Engineer: A lysine stands out on one helix of this site, offering both a charged tip and a greasy stem. What protein is it part of?

Analyst: A phage tail protein, possibly just one domain of it. The structures here are predicted, and every verdict on binding is computed from them rather than measured.

Engineer: The target sequence is: MSWTQDDVKRLKVAIASGQLSVRHGDRQVTYQSVEAMLTALDRMESELAAAAPARKPATRRYRFTTLRGF

The starting minibinder, 94 residues long, is: HHHHRRRRRRRREFRRIFRAMVRELRRSSIREYDRIERRYKRRFRRIFSKDEIMEFITVFVEAFKEYRRGGISRRILRALVRIGIDVIEDILDQ

Predicted complex (target, then binder):
């Protein structure tokens, strides 16, 4: 299951407004507690940070033909 | 551009008032919390006019009552503060 930044935002808003139900895409999720919501939020944020591309990829190494014959 | 300066000022003002409310809650008995909540809600509404802030203040004061009663941990209260500030600052940056 892939989380988006919109999912994180919706969960934060629900926590801040005291709601246990959150819509994620086409699903409605109801959490058992604020503790469960905080756990889910930590997981979502960790997954998104791990999936984020580098801010700018380093200059890609070129494989020029000059190195092949060795 | 003055938009970035105004946003920073609004965030600082929210945090200043919020911290003042927390200090007052900390030094007061729980029976005073409804009065404190109403007073700070009027102050926040006057300055910011955002319903989301009033909703968060309701949630936070209730959580602080439970923290004082031992019903939730300091860790949970701190997480709620962090998340609430993130949400409110996003609203204030709009």

Analyst: That lysine is target K12. The binder's third helix meets target A16, S17 and G18, while its fourth lies across K12, V13, I15, A16, E35, L38 and L41. Mutations are always in the binder, and the residues they touch are the target's.

Engineer: First is A63Y+I76T. A63, in helix 3, has no steady contact; I76, in helix 4, rests on E35 and L38. Tell me if this compromises binding.

Analyst: It doesn't; predicted binding strengthens, making this the incumbent. Y63 reaches V34 and hydrogen-bonds to the I15 backbone, while T76 keeps E35. The pose shifts, bringing binder V22, L77 and R78 against target F70. The tyrosine plausibly adds an anchor, though neither mutation is isolated.

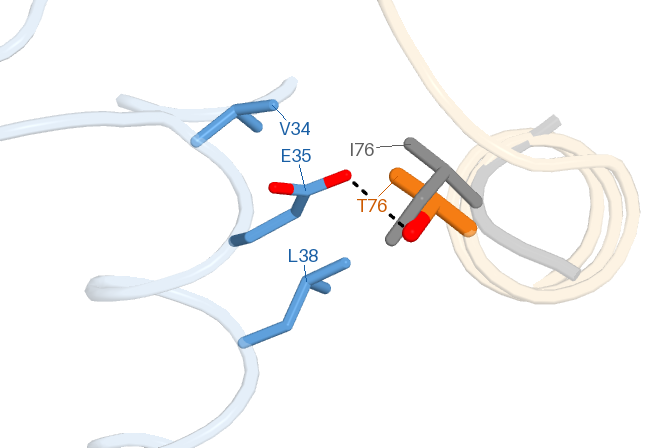
I76T near target V34, E35 and L38, with the old side chain gray, the new one orange and target residues blue. Here and below, any dashes link polar atoms that lie close in one sampled model; a bond that most other predictions lack is treated as absent in the text.

Engineer: L77, in helix 4, touches target F70. How does L77K affect the thermodynamic favourability of binding?

Analyst: It drops sharply in the prediction, and no reliable pose emerges. A charge replacing a hydrophobic side chain may disturb the interface or the binder's own fold.

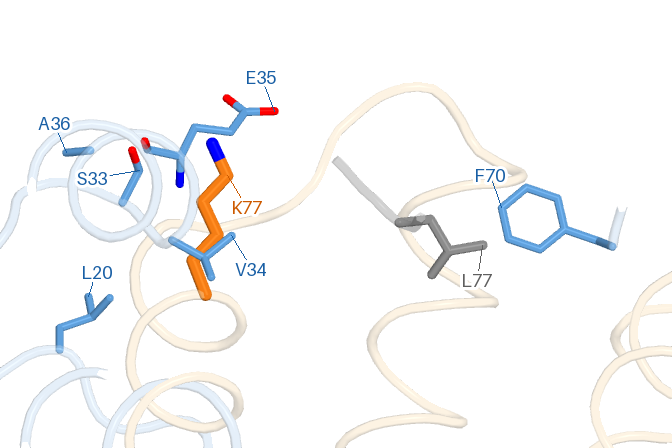
L77K laid onto the earlier pose, with target L20, S33, V34, E35, A36 and F70.

Engineer: V59, in helix 3, touches A16, S17 and G18; Y63 holds I15 and V34; L77 meets F70. Is V59H+Y63L+L77I an upgrade over the incumbent?

Analyst: No, it's a predicted downgrade. H59 hydrogen-bonds to the I15 and G18 backbones, but L63 and I77 make no steady contact. The pose moves, the F70 contacts vanish and binder L80 leaves L38. Losing the tyrosine may outweigh what histidine adds.

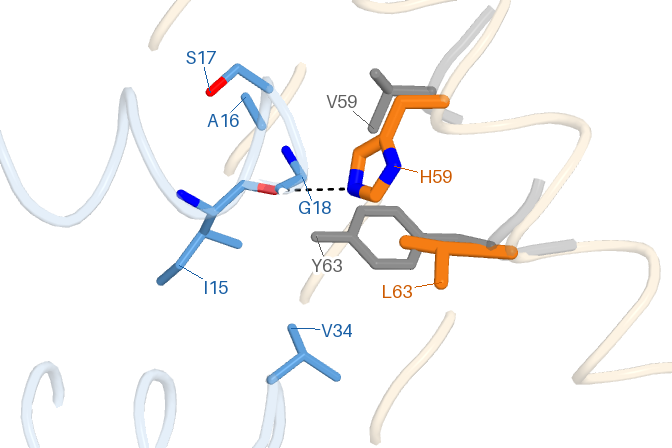
V59H and Y63L with target I15, A16, S17, G18 and V34.

Engineer: F56, in helix 3, sits against A16. Does F56Y weaken or strengthen the association?

Analyst: It strengthens the modelled association and becomes the incumbent. Y56 covers S17 as well as A16, and the binder shifts away from F70, so that contact looks dispensable. The hydroxyl shows no hydrogen bond; the benefit may come from the altered seating.

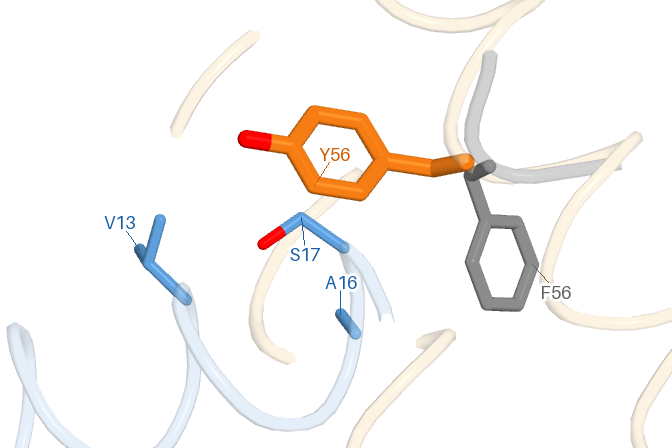
F56Y beside target V13, A16 and S17.

Engineer: D51, in helix 3, has no steady contact, while I83, in helix 4, nestles among K12, I15 and L41. Can you tell me whether D51R+I83V damages the interface?

Analyst: No, predicted binding holds, and the incumbent stays. R51 remains unengaged, and V83 keeps K12 and I15 but not L41. Binder L80 replaces T76 against L38. Valine seems large enough for this spot.

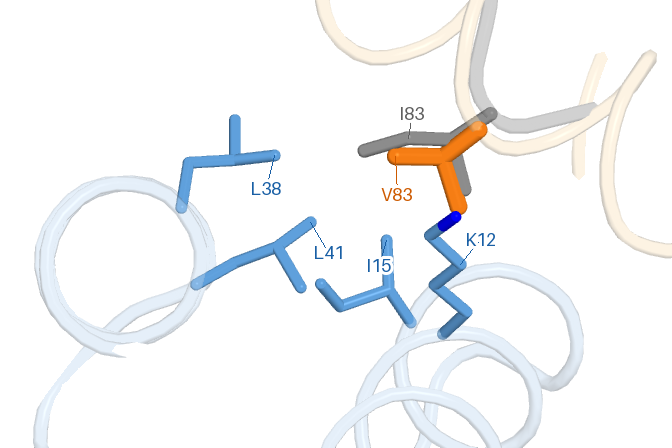
I83V with target K12, I15, L38 and L41, the old binder laid onto the new pose.

Engineer: Next is Y63R+R82D+D90I. Y63 holds I15 and V34; in helix 4, R82 sits near the like-charged K12, and D90 grazes K9. Tell me if binding is compromised.

Analyst: Yes, it is predicted to weaken. R63 keeps V34 but loses the backbone hydrogen bond. In a shifted pose, D82 meets target Y62, I90 meets K9, and binder R26 and R74 reach F70, while Y56 leaves S17. The missing tyrosine is again a suspect, though not isolated.

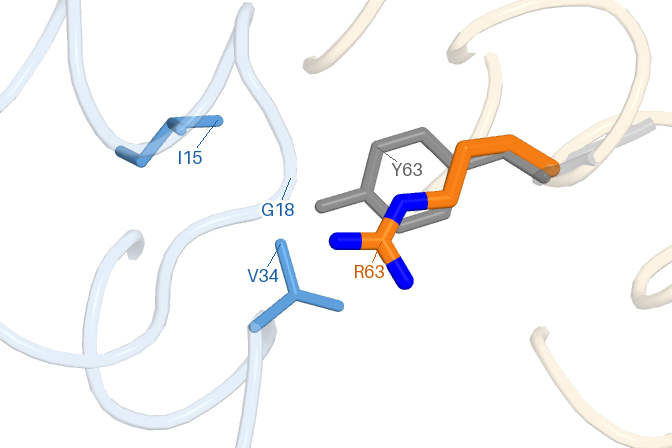
Y63R with target I15, G18 and V34, the old binder laid onto the new pose.

Engineer: I83 still contacts K12, I15 and L41. What does I83A do to the favourability of binding?

Analyst: It goes down in the model. A83 only brushes those residues, and the pose shifts, with binder L80 settling on L38 and D86 on K12. A lone methyl probably leaves this hydrophobic patch underfilled.

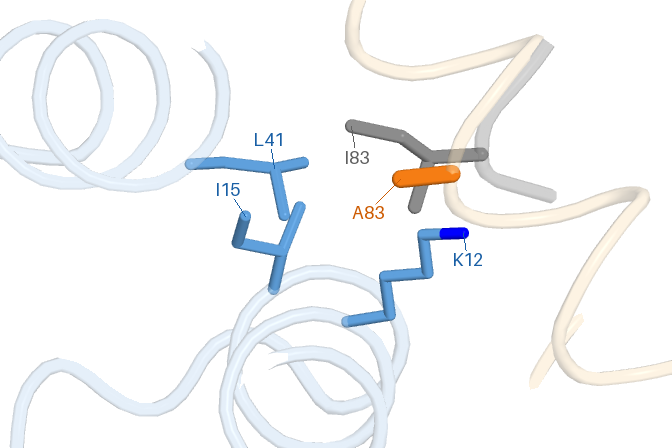
I83A with target K12, I15 and L41, the old binder laid onto the new pose.

Engineer: Is I83Q, replacing that same isoleucine, an upgrade?

Analyst: No, it's a large predicted downgrade. Q83 keeps only L41, the pose moves, and L80 displaces T76 at L38. A polar amide is probably costly to bury against I15 and the hydrocarbon stem of K12.

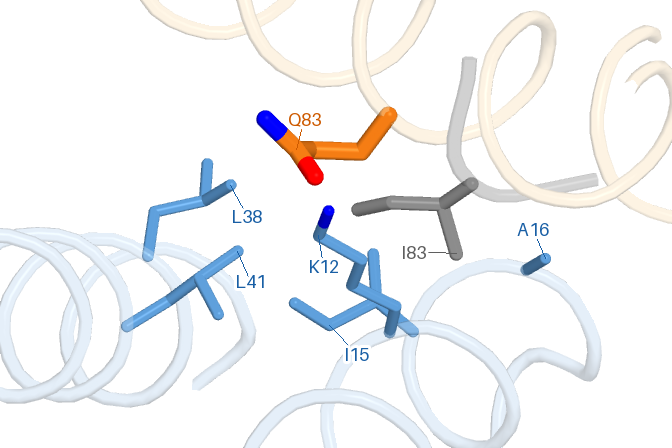
I83Q among target K12, I15, A16, L38 and L41.

Engineer: V59 now touches A16 and S17, I83 has its K12, I15 and L41 patch, and D90 skims K9. Does V59I+I83F+D90E weaken or strengthen the association?

Analyst: It weakens it greatly, by prediction. I59 keeps the same partners, F83 adds A16 and L38, and E90 forms a salt bridge with K12 but nears the like-charged target E45. The pose shifts: Y56 loses S17, and T76 and A79 lose L38, though L80 gains it. The ring may wedge the helices apart, but the blame could be shared.

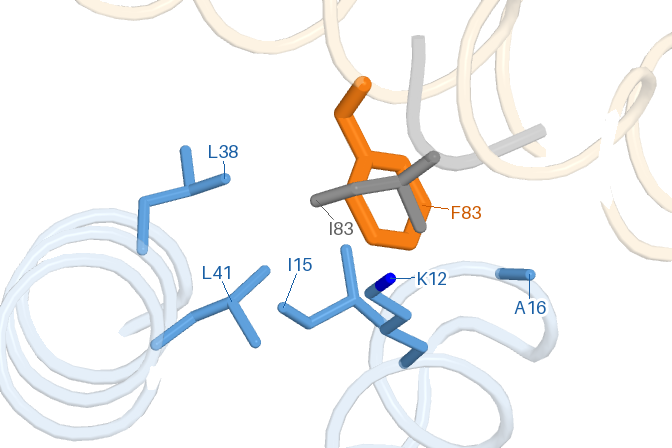
I83F among target K12, I15, A16, L38 and L41.

Engineer: R6, in helix 1, and G84, in helix 4, have no steady contacts; I83 touches K12, I15 and L41. Would R6E+I83V+G84T damage the interface?

Analyst: No, it likely benefits binding and becomes the incumbent. V83 holds K12 and I15, T84 grazes A16, E6 stays unengaged, and L80 takes over L38 from T76. The earlier design with I83V is level, which points toward R6E, G84T or the combination. The contacts hardly explain the gain.

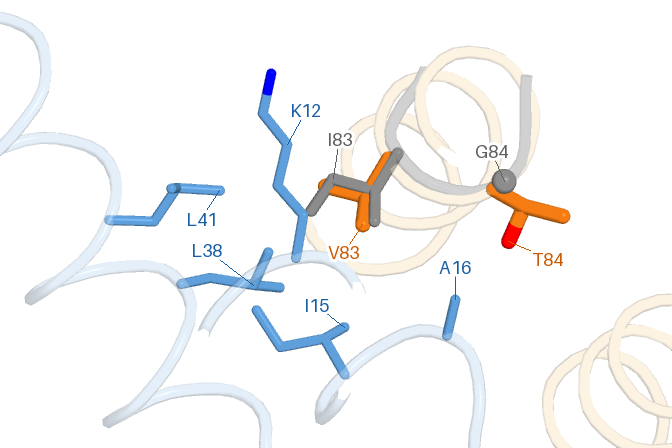
I83V and G84T with target K12, I15, A16, L38 and L41.

Engineer: With V83 on K12 and I15, and T84 grazing A16, tell me if V83Y+T84Y compromises binding.

Analyst: Yes, predicted binding is badly compromised. Y83 touches K12, L38 and L41 and hydrogen-bonds to E45; Y84 bonds to the A16 backbone. Yet position 83 loses I15, and binder V87 loses V13. Adjacent rings probably crowd a surface suited to compact side chains.

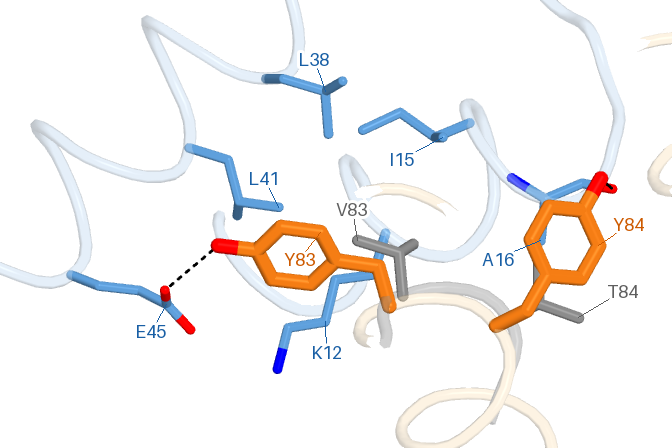
V83Y and T84Y with target K12, I15, A16, L38, L41 and E45.

Engineer: I72, in a loop, brushes E35, and D86, in helix 4, forms a salt bridge with K12. How does I72M+D86N affect the favourability of binding?

Analyst: It is essentially unaffected in the model, so the incumbent stays. M72 still only brushes E35, and N86 keeps just a light touch on K12. The salt bridge seems to add little, perhaps because water competes for both charges.

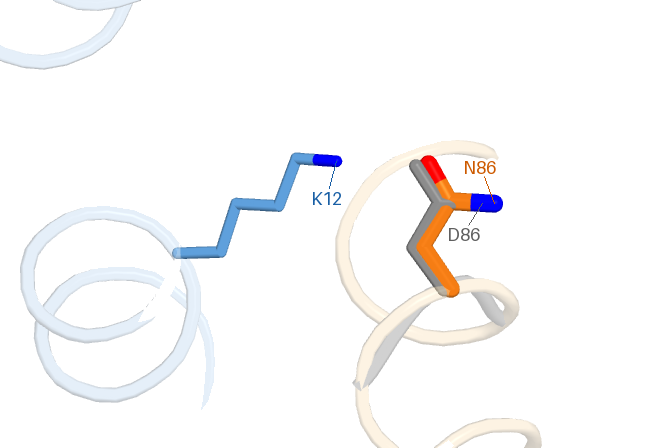
D86N beside target K12, the old binder laid onto the new pose.

Engineer: A20, in helix 1, and L92, in helix 4, lack steady contacts; Y56 covers A16 and S17. Is A20R+Y56F+L92I an upgrade?

Analyst: No, it's a predicted sideways move. R20 and I92 stay unengaged, and F56 keeps both partners. Despite the earlier gain from tyrosine, the ring alone appears sufficient in this background.

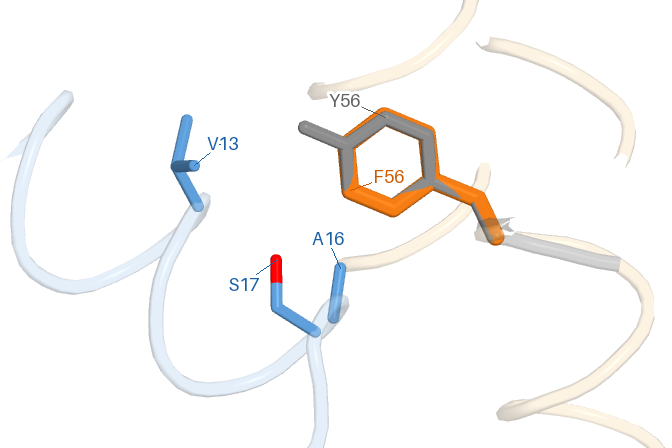
Y56F beside target V13, A16 and S17.

Engineer: Y33, in helix 2, has no steady contact, and Y56 is still on A16 and S17. Does Y33F+Y56F weaken or strengthen the association?

Analyst: Neither, as modelled. F33 remains off the interface and F56 again covers A16 and S17, further suggesting that the hydroxyl is optional here.

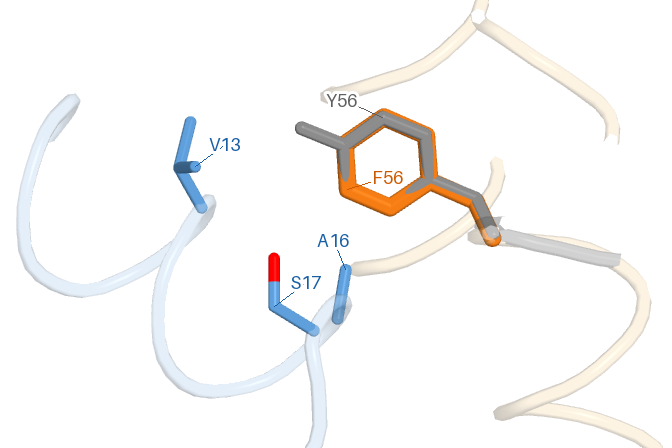
Y56F with target V13, A16 and S17.

Engineer: Y63 holds the I15 backbone and V34; L80, in helix 4, rests on L38; V83 meets K12 and I15. Can you tell me whether Y63F+L80R+V83A damages the interface?

Analyst: Yes, binding likely suffers severely. F63 loses the hydrogen bond and only skims V34, while A83 scarcely reaches K12 and I15. R80 bonds to the I15 backbone, but the pose shifts, with T76 returning to L38 and V59 leaving A16. Thinner packing and a charge in a hydrophobic area could both contribute.

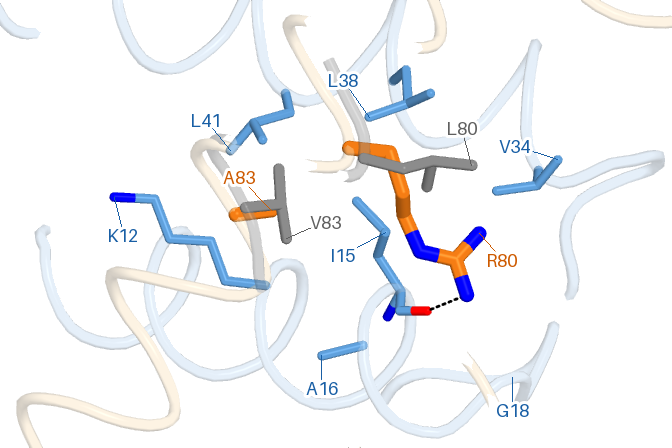
L80R and V83A with target K12, I15, A16, G18, V34, L38 and L41.

Engineer: R10, in helix 1, has no steady contact, and V59 touches A16 and S17. Tell me if R10E+V59A compromises binding.

Analyst: No, predicted binding is intact, though no better. E10 stays unengaged and A59 keeps only S17. Y56 gains V13 and Y63 gains G18, so the flanking rings may compensate for the smaller side chain.

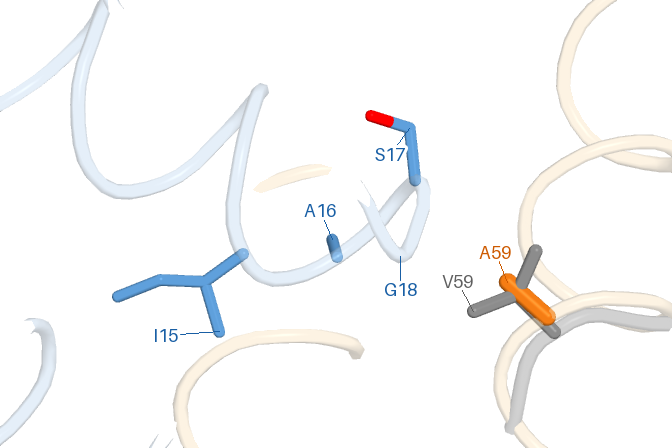
V59A near target I15, A16, S17 and G18.

Engineer: A79, in helix 4, touches L38, and D86 pairs with K12. What happens to the favourability of binding with A79F+D86W?

Analyst: It stays about level in the prediction. F79 keeps L38, W86 lies against K9 and K12, and binder D90 forms a salt bridge with K9. These positions seem to have room for bulk without profiting from it.

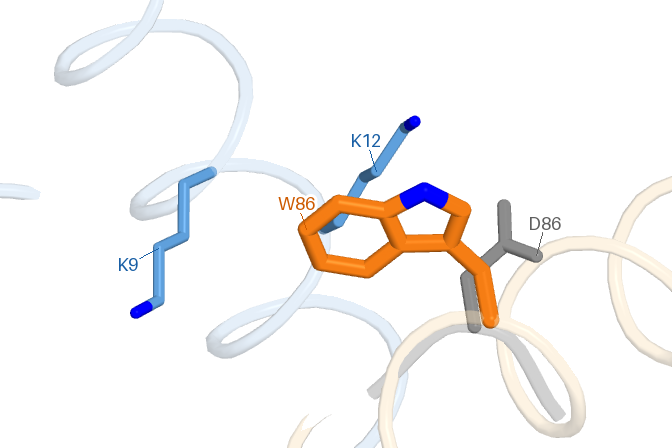
D86W beside target K9 and K12.

Engineer: D86 leans on K12 and forms that salt bridge. Is D86G an upgrade?

Analyst: No, predicted binding moves sideways. G86 has no steady contact, so this lone mutation is the clearest sign that the salt bridge is dispensable.

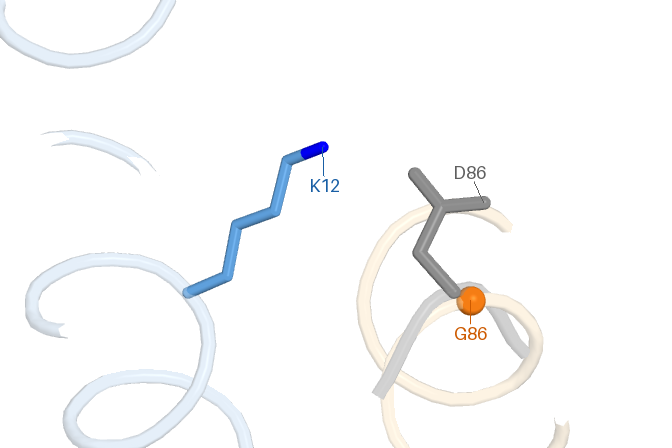
D86G near target K12.

Engineer: Which design comes out best overall?

Analyst: The one carrying R6E+F56Y+A63Y+I76T+I83V+G84T. It has a confidently modelled interface and is predicted to bind far better than the start. Its sequence is: HHHHRERRRRRREFRRIFRAMVRELRRSSIREYDRIERRYKRRFRRIFSKDEIMEYITVFVEYFKEYRRGGISRRTLRALVRVTIDVIEDILDQ

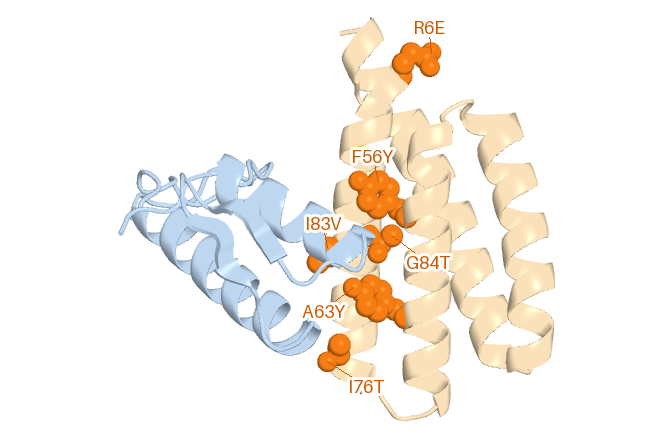
The final complex, with the target pale blue, the binder pale orange and side chains that differ from the start as orange spheres.

Engineer: So what does this target want from a binder?

Analyst: The predictions favor a close, mostly hydrophobic fit from helices 3 and 4. Binder position 83 wants valine or isoleucine against target I15 and the K12 stem. Position 63 appears to want tyrosine, reaching V34 and the I15 backbone; every design replacing it fares worse, though always alongside other mutations. An aromatic ring at 56 covers A16 and S17, with valine or alanine at 59 beside it. V87 lies across K12, V13 and A16, A79 and L80 cover L38, and T76 meets E35. Position 86 is permissive.

The predictions argue against alanine or glutamine at 83 and lysine at 77. Less certainly, they disfavor rings at 83 or 84 and arginine at 80. Extra hydrogen bonds and salt bridges do not appear to make up for disturbed packing around I15.